# Editing an antibody Fv against an AbrB/MazE/SpoVT family protein

The surface covered by the binder combines a short helical stretch, several strand segments and nearby loops. It belongs to an AbrB/MazE/SpoVT family DNA-binding domain-containing protein from Microbacterium. All structures here are modeled, and every effect on binding is predicted rather than measured.

Target sequence: MSGLLVHGPRMIGARRQLSIPRRVLVSAGIEVPGRVRFEVAEGVVCVRRAEEGEEGAQMVSKVGQLVTPPWVMQTLGVGVGGAIYARPRADAVVEVLAGSRLQFELEGAA

Starting Fv: VH: QVQLKQSGPGLVQPSQSLSITCTVSGFSLTRFVVHWVRQSPGKGLEWLGVIFSNGNTYYNTPFTSRLSINKDNSKSQVFFKMNSLQSNDTAIYYCARGEKNYPGIFEYWGQGTLVTVSA VL: DILLTQSPVILSVSPGERVSFSCRASQSVSSYLHWYQQRTNGSPRLLIKYAKTLVDGIPSRFSGSGSGTDFTLSINSVESEDIADYYCQQGYDIQSTFGAGTKLELK

Backbone model:
């Protein structure tokens, strides 16, 4: 519904900690605390609720903090200390974006 | 039926460049990543780099100065080029496709290209 | 680099025996650990993904277990077609690494 609302920036911590606002996660049907899975869909990194018993899942804390595997940051092209943004989508996922990708998307849509 | 077909084997002189073309079918290069991996008696299986669906690349650190991966989406071809080969670069070179939603796995492999660097 | 240590180097077994292949990572790779089979003169073939998920078309005698740093590939009843080298690979980091392999041979 309101997939245009972007939250951030948030800086990636030294141990690859990433924070997504609790309300953004809940709007995508993700329990907090809970389990999530990172995916790449159509060139975009996404976070979704992990299915029961699903491998590759990460825990998200009650404050919306989670640790990313390195492949996520490498796909985004950002390092530790880099800025990321979160954007909920109607299909029950949260997109995770680098600022450069978000700027490019906004300019392309104009 | 996913297929990755590689250009044939090569004999390379020291200090020269290696070029391999990986022609893919059964999937689109706009939706999947393609990796390059080599296999040698000295180092075993060694990941070299990846080209992402959007054209971005990531290379294994020791190879960043001499490796170039490019592609042509319309021709379904991925191009591997490595410069300044030495005898310890003798290996079988593979292209391999990643999984749609996750780039850290090698679901389908090319047949391999034996590259011999003369002493 | 994330080091993957496979053991043993060689497994010699009789047909029908159960075998296990060990892979230990130098740091946690969560469940981003994948197993491959390579027969003589062949390309690697994906067997198990995400430590435990059997790939479509792979015989059910193959199974995987583990998470974090310690992983096991098992064949519950070895057949002659299983003679091959077996490799673990981590995809936790884009700079992927492989173990040195375990050779399976029949007595």
């Amino acid at each position: 519904m309101s997939g245009l609302l972007v939250h951030g920036p948030r800086m990636i911590g030294a141990r690859r900690q990433l924070s997504i606002p609790r309300r953004v996660l809940v709007s995508a049907g993700i329990e907090v605390p809970g389990r999530v899975r990172f995916e790449v869909a159509e060139g975009v990194v996404c976070v979704r609720r992990a299915e029961e018993g699903e491998e590759g899942a990460q825990m998200v804390s009650k404050v919306g903090q989670l640790v990313t595997p390195p492949w996520v940051m490498q796909t985004l092209g950002v390092g530790v200390g880099g800025a990321i943004y979160a954007r909920p989508r109607a299909d029950a996922v949260v997109e995770v974006l680098a600022g450069s990708r978000l700027q490019f998307e906004l300019e392309g849509a104009a | 039926q996913v297929q990755l077909k590689q250009s044939g084997p090569g004999l390379v002189q020291p200090s020269q460049s290696l070029s391999i073309t990986c022609t893919v079918s059964g999937f689109s290069l706009t939706r999947f990543v393609v990796h390059w991996v080599r296999q040698s008696p000295g180092k075993g299986l060694e990941w070299l780099g990846v080209i992402f669906s959007n054209g971005n690349t990531y290379y294994n650190t020791p190879f960043t100065s001499r490796l170039s991966i490019n592609k042509d989406n319309s021709k379904s071809q991925v191009f591997f080029k490595m410069n300044s080969l030495q005898s310890n670069d003798t290996a079988i070179y593979y292209c391999a496709r990643g999984e749609k939603n996750y780039p850290g796995i090698f679901e389908y492999w090319g047949q391999g290209t034996l590259v011999t660097v003369s002493a | 680099d994330i080091l993957l240590t496979q053991s043993p180097v060689i497994l010699s077994v009789s047909p029908g025996e159960r075998v296990s292949f060990s892979c230990r990572a130098s740091q946690s790779v969560s469940s981003y650990l994948h197993w491959y089979q390579q027969r003589t003169n062949g390309s690697p073939r994906l067997l198990i993904k995400y430590a435990k998920t059997l790939v479509d078309g792979i015989p059910s005698r193959f199974s995987g277990s583990g998470s974090g740093t310690d992983f096991t590939l098992s064949i519950n009843s070895v057949e002659s077609e299983d003679i091959a080298d077996y490799y673990c690979q981590q995809g936790y980091d884009i700079q992927s690494t492989f173990g040195a392999g375990t050779k399976l041979e029949l007595k």

Binder residues carry H: for the heavy chain or L: for the light chain, and target residues have no prefix. Numbering runs sequentially along each chain, without an antibody scheme.

## Light-chain loops at the helix and R37

Round 1 makes L:I94H in CDR-L3, where isoleucine rests against W71 and Q74 and its backbone hydrogen-bonds to Q74. Predicted affinity is roughly maintained, and the edit is not kept. Histidine preserves those contacts and adds a hydrogen bond to T75, perhaps offset by the loss of the one between L:D93 and Q74.

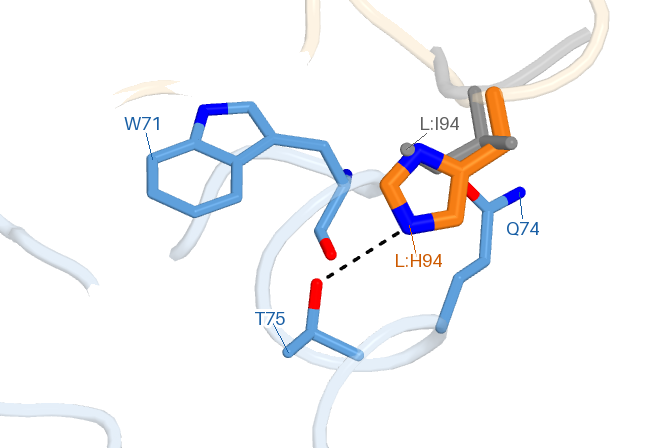
L:I94H beside W71, Q74 and T75, with the old side chain gray, the new one orange and target residues blue. Each close-up shows one of several predicted models, with close polar atoms joined by dashes; the text counts only contacts that most of the models share.

Round 2 makes L:D93M, replacing an aspartate that contacts P70 and hydrogen-bonds to Q74. With this edit, the starting design is predicted to be outperformed, and L:M93 is carried forward. Methionine keeps only the P70 contact, while L:Q95 gains a hydrogen bond to Q74 and H:Y58 gains one to its backbone. Replacing the short aspartate may let neighboring residues settle better around Q74.

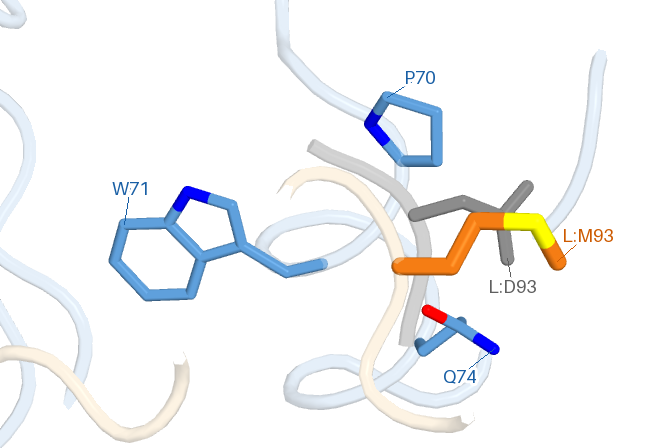
L:D93M with target P70, W71 and Q74.

Round 3 makes L:S31Y/L:Y50V. The CDR-L1 serine grazes E55 and G56, while the CDR-L2 tyrosine lies against R37 and E55 and hydrogen-bonds to R37. This binder is a far weaker predicted hit than the best design so far. No reliable binding arrangement emerges. Losing the ring at L:50 or adding bulk at L:31 could each be responsible.

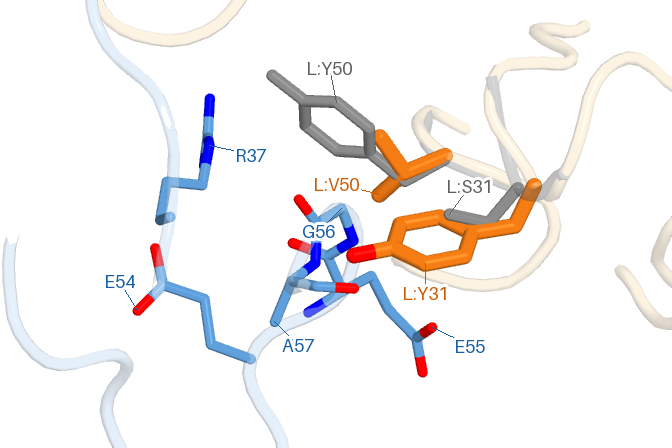
L:S31Y/L:Y50V laid onto the earlier design's pose, with target R37, E54, E55, G56 and A57.

## Heavy-chain loops and neighboring light-chain contacts

Round 4 makes H:E107D at a CDR-H3 position with no lasting target contact. Relative to the best design so far, computed binding deteriorates. Aspartate also makes no stable contact, but the H:E99 salt bridge to R37 and the H:Y58 bond to Q74 disappear. The shorter side chain may alter how the loop is supported.

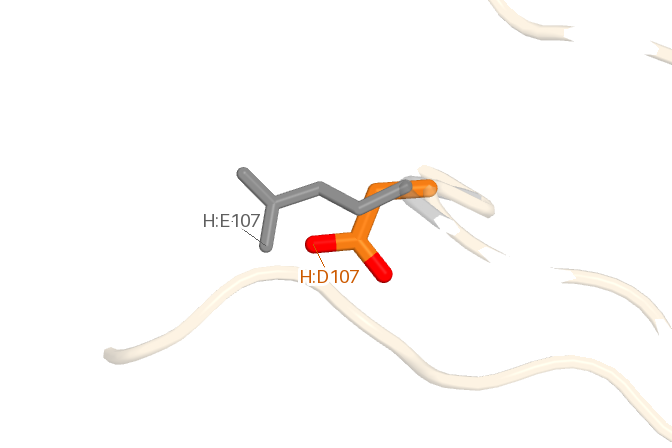
H:E107D, with no target residue near enough to draw.

Round 5 makes H:Y58F/L:S31N. The CDR-H2 tyrosine hydrogen-bonds to the Q74 backbone, and the serine brushes E55 and G56. With both edits in place, the modeled target is engaged about as well as before, and the pair is not kept. Phenylalanine leans on Q74 and asparagine skims G56 and A57, while L:Y32 loses its bond to Q58 and L:Y92 its contact with P69. The edits may be neutral or may cancel.

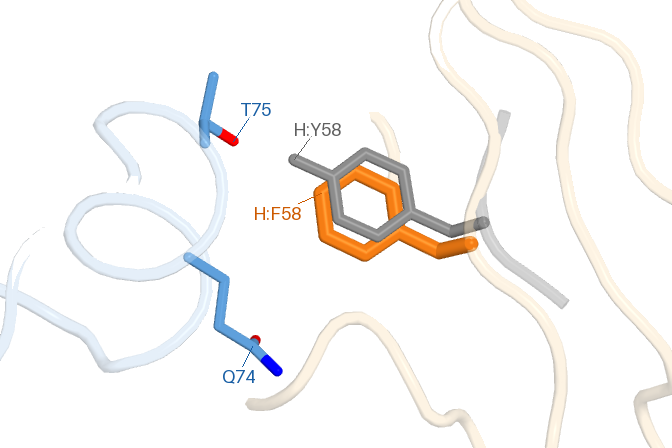
H:Y58F with target Q74 and T75.

Round 6 makes L:Y92P in CDR-L3. The tyrosine hydrogen-bonds to R16, covers P69 and P70, and pairs backbone to backbone with W71. The edit is predicted to weaken binding greatly, and the binder cannot be placed with confidence. Proline lacks the aromatic ring, the hydroxyl and the backbone NH, so it probably disrupts several interactions at once.

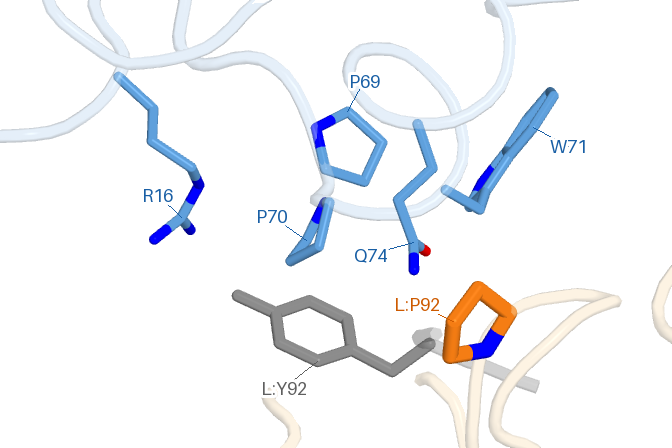
L:Y92P laid onto the earlier design's pose, with target R16, P69, P70, W71 and Q74.

Round 7 makes H:S53L in CDR-H2, where serine just reaches E42. Predicted affinity worsens. Leucine finds no consistent partner, H:R31 gains a salt bridge to E42, and H:Y58 shifts its hydrogen bond from the backbone of Q74 to the side chain. These contacts do not clearly explain the loss, though a small polar residue may suit this acidic edge better.

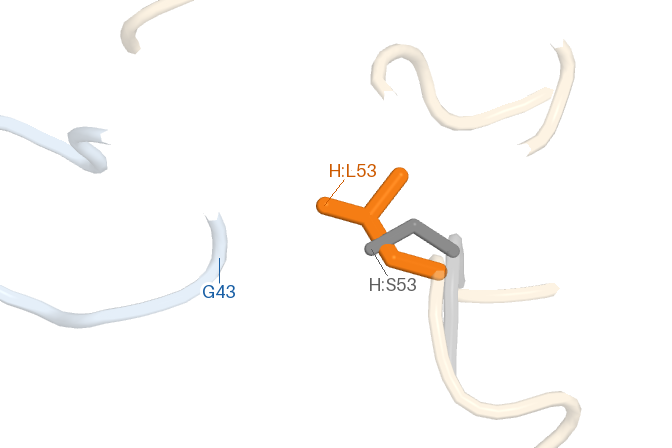
H:S53L near target G43, with the old binder laid onto the new pose.

Round 8 makes H:P103L in CDR-H3, where proline sits against W71. If this edit goes ahead, the best design so far is expected to remain by far the better binder. The variant's position on the target is uncertain. Proline probably both shapes the loop and offers the tryptophan a compact surface that leucine cannot reproduce.

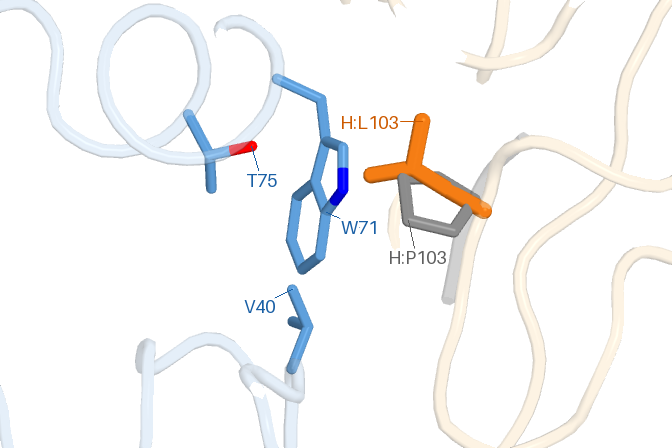
H:P103L with target V40, W71 and T75.

Round 9 makes H:N101I in CDR-H3. The asparagine contacts E39 and shares a main-chain hydrogen bond with V40. The variant is a weaker predicted hit. Both contacts survive, H:R31 gains a salt bridge to E42, and L:Y32 bonds to the G56 backbone. However, the H:E99 bridge to R37 is lost, as in round 4. That loss, or placing a hydrophobic group beside acidic E39, may outweigh the gains.

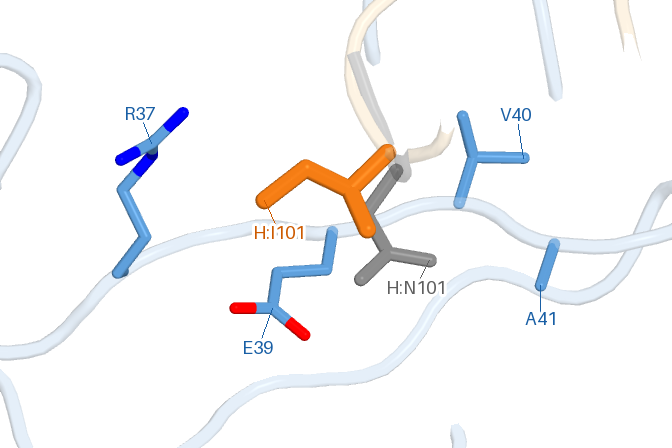
H:N101I with target R37, E39, V40 and A41.

## CDR-L2 and CDR-L3 contacts

Round 10 makes L:Y50G, removing the side chain that spans R37 and E55 and hydrogen-bonds to R37. Computed binding deteriorates sharply. Glycine hardly reaches E55 and the binder shifts, breaking the bonds from L:Y32 to Q58 and W71 and from H:Y58 to Q74. The ring appears to help position the wider interface.

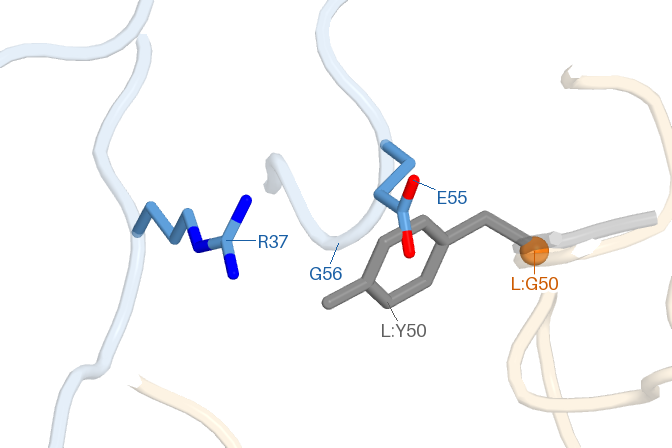
L:Y50G with target R37, E55 and G56.

Round 11 makes H:N54F/L:Y92R. The CDR-H2 asparagine lightly touches G43, while the tyrosine engages R16, P69, P70 and W71. With these edits in place, the target is predicted to be engaged far worse. No dependable complex results. Arginine near R16 could be repelled, and round 6 suggests that losing the tyrosine is costly, but H:N54F may also contribute.

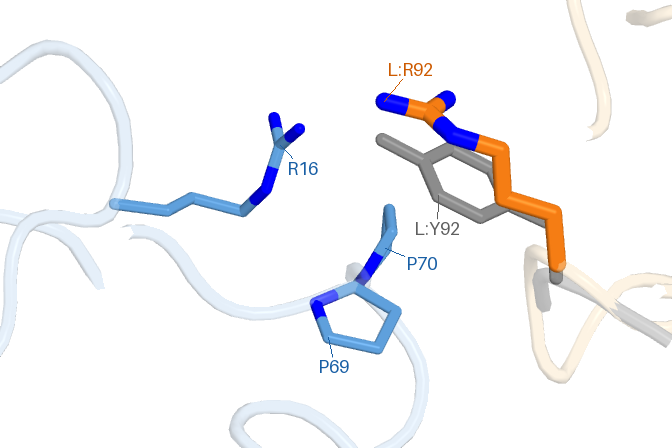
L:Y92R with target R16, P69 and P70.

Round 12 makes L:I94T, returning to the isoleucine against W71 and Q74. The edit is predicted to weaken binding severely, leaving the new contacts unresolved. Since histidine is tolerated here, polarity alone is an unlikely cause. Threonine may be too small to fill the space beside the helix.

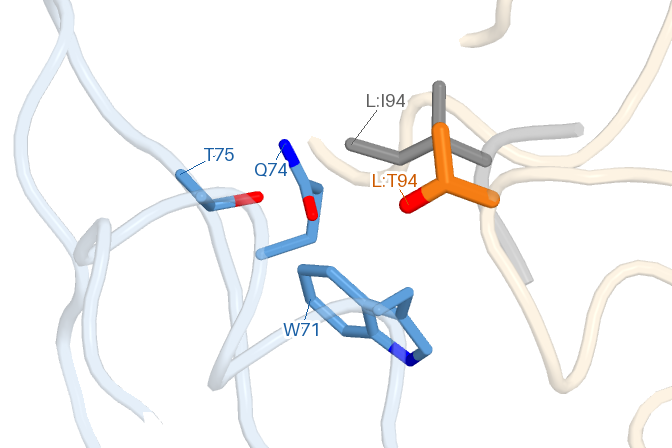
L:I94T with target W71, Q74 and T75.

Round 13 makes L:Y50Q, again replacing the tyrosine over R37 and E55. Predicted affinity falls steeply, and the model gives no trustworthy placement. Glutamine can form hydrogen bonds but lacks a broad, rigid face. Alongside the glycine and valine variants, this suggests that the site favors an aromatic ring.

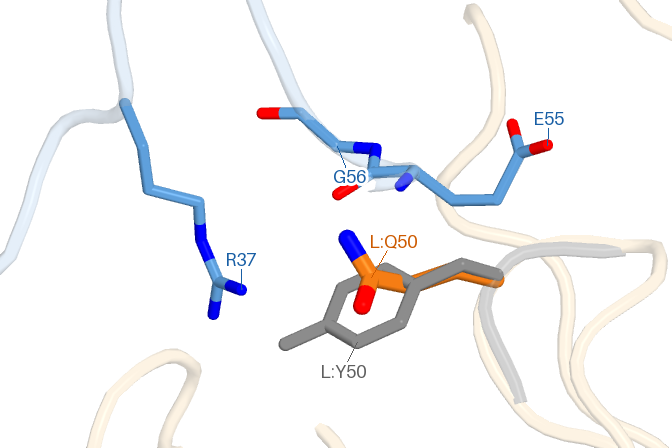
L:Y50Q laid onto the earlier design's pose, with target R37, E55 and G56.

## CDR-H2 with CDR-L1 and CDR-L3

Round 14 makes H:Y58F alone, removing the hydroxyl that bonds to the Q74 backbone. The best design so far is predicted to be outperformed, and H:F58 is carried forward with L:M93. The ring now rests on Q74, suggesting that nonpolar contact serves better here than the hydrogen bond. By comparison, L:S31N probably masks this benefit in round 5.

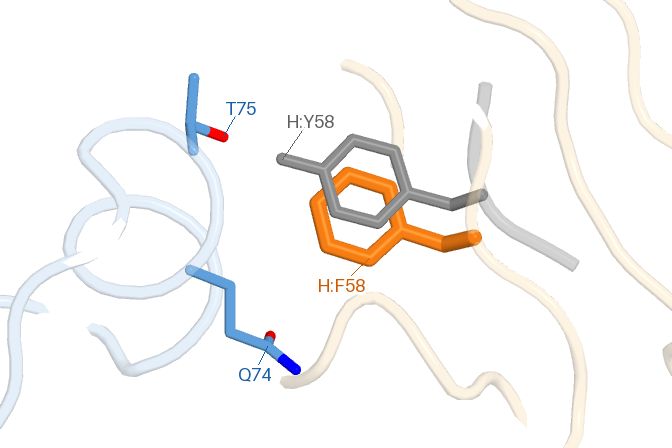
H:Y58F beside target Q74 and T75.

Round 15 makes H:N54D/L:S31D. The asparagine grazes G43, and in the current model the serine hydrogen-bonds to the G56 backbone. This binder is a stronger predicted hit, and both edits are kept. H:D54 sits more firmly on G43, L:D31 retains the G56 bond, and L:Y32 gains contact with G56, although L:Y92 leaves P69. A closer fit to the two glycine-containing loops may help, but neither edit can be credited alone.

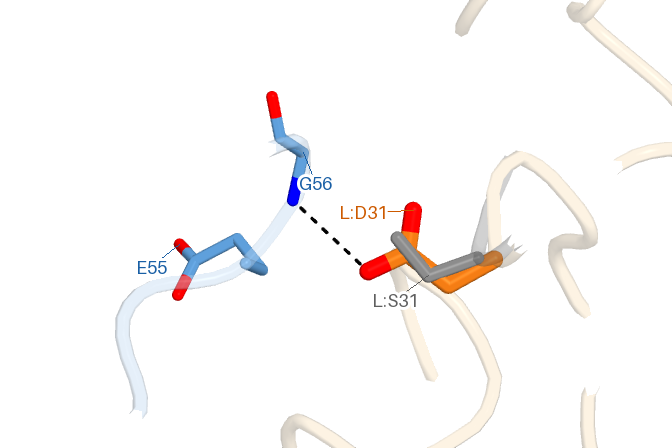
L:S31D with target E55 and G56.

Round 16 makes L:Y32L in CDR-L1. The tyrosine contacts G56, P69 and W71 and hydrogen-bonds to Q58 and W71. Relative to the best design so far, computed binding deteriorates greatly. Leucine retains only P69, probably because it lacks the reach and the hydroxyl to link these separate parts of the target.

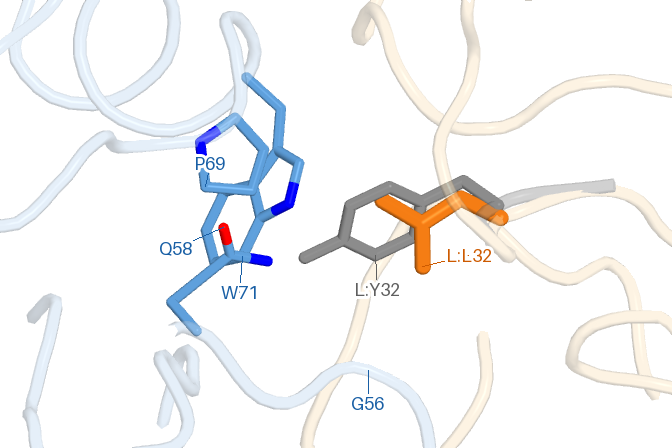
L:Y32L with target G56, Q58, P69 and W71.

Round 17 makes H:N56Q/L:M93E. The CDR-H2 asparagine has no persistent target contact, and the methionine now only brushes P70, W71 and Q74. With both edits in place, predicted engagement is about as good as before, and neither is kept. Glutamine just reaches T75, and glutamate makes the same light contacts as methionine. This hints that the round 2 gain reflects side-chain length or shape more than removal of charge.

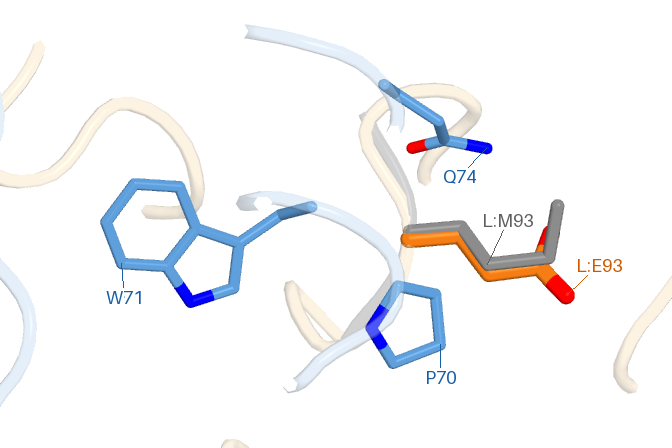
L:M93E with target P70, W71 and Q74.

## The whole interface

The best design overall comes from round 15 and carries H:N54D/H:Y58F/L:S31D/L:D93M. It is predicted to bind far better than the starting Fv, and its interface is modeled with confidence.

Final Fv: VH: QVQLKQSGPGLVQPSQSLSITCTVSGFSLTRFVVHWVRQSPGKGLEWLGVIFSDGNTFYNTPFTSRLSINKDNSKSQVFFKMNSLQSNDTAIYYCARGEKNYPGIFEYWGQGTLVTVSA VL: DILLTQSPVILSVSPGERVSFSCRASQSVSDYLHWYQQRTNGSPRLLIKYAKTLVDGIPSRFSGSGSGTDFTLSINSVESEDIADYYCQQGYMIQSTFGAGTKLELK

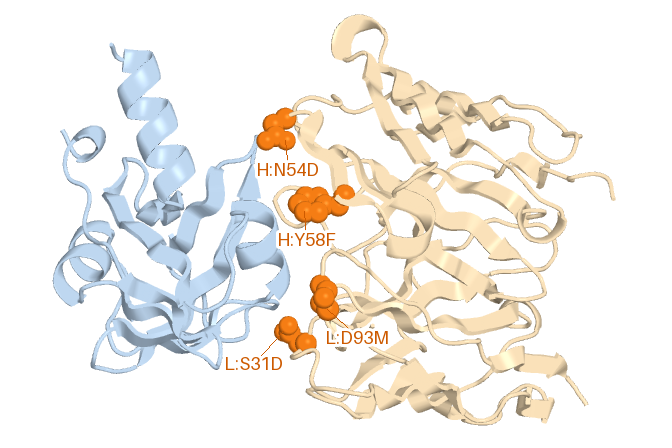
The final complex, with the target pale blue, the binder pale orange and side chains that differ from the start as orange spheres.

The predictions favor a binder that surrounds W71 with the rings of L:Y32, H:Y102 and H:P103, plus a sizable side chain such as isoleucine or histidine at L:94. They also favor tyrosine at L:92, reaching R16 and P70, and at L:50, spanning R37 and E55. Along the strand, they favor H:N101 against E39 and V40 and an intact H:E99 salt bridge to R37, which H:E107 may support indirectly.

The predicted gains lie around this core: phenylalanine at H:58, methionine in place of aspartate at L:93, and aspartates introduced together at H:54 and L:31. The models argue against nonaromatic replacements for the three light-chain tyrosines, threonine at L:94, shortening H:E107, and branched hydrophobic residues at H:53, H:101 or H:103.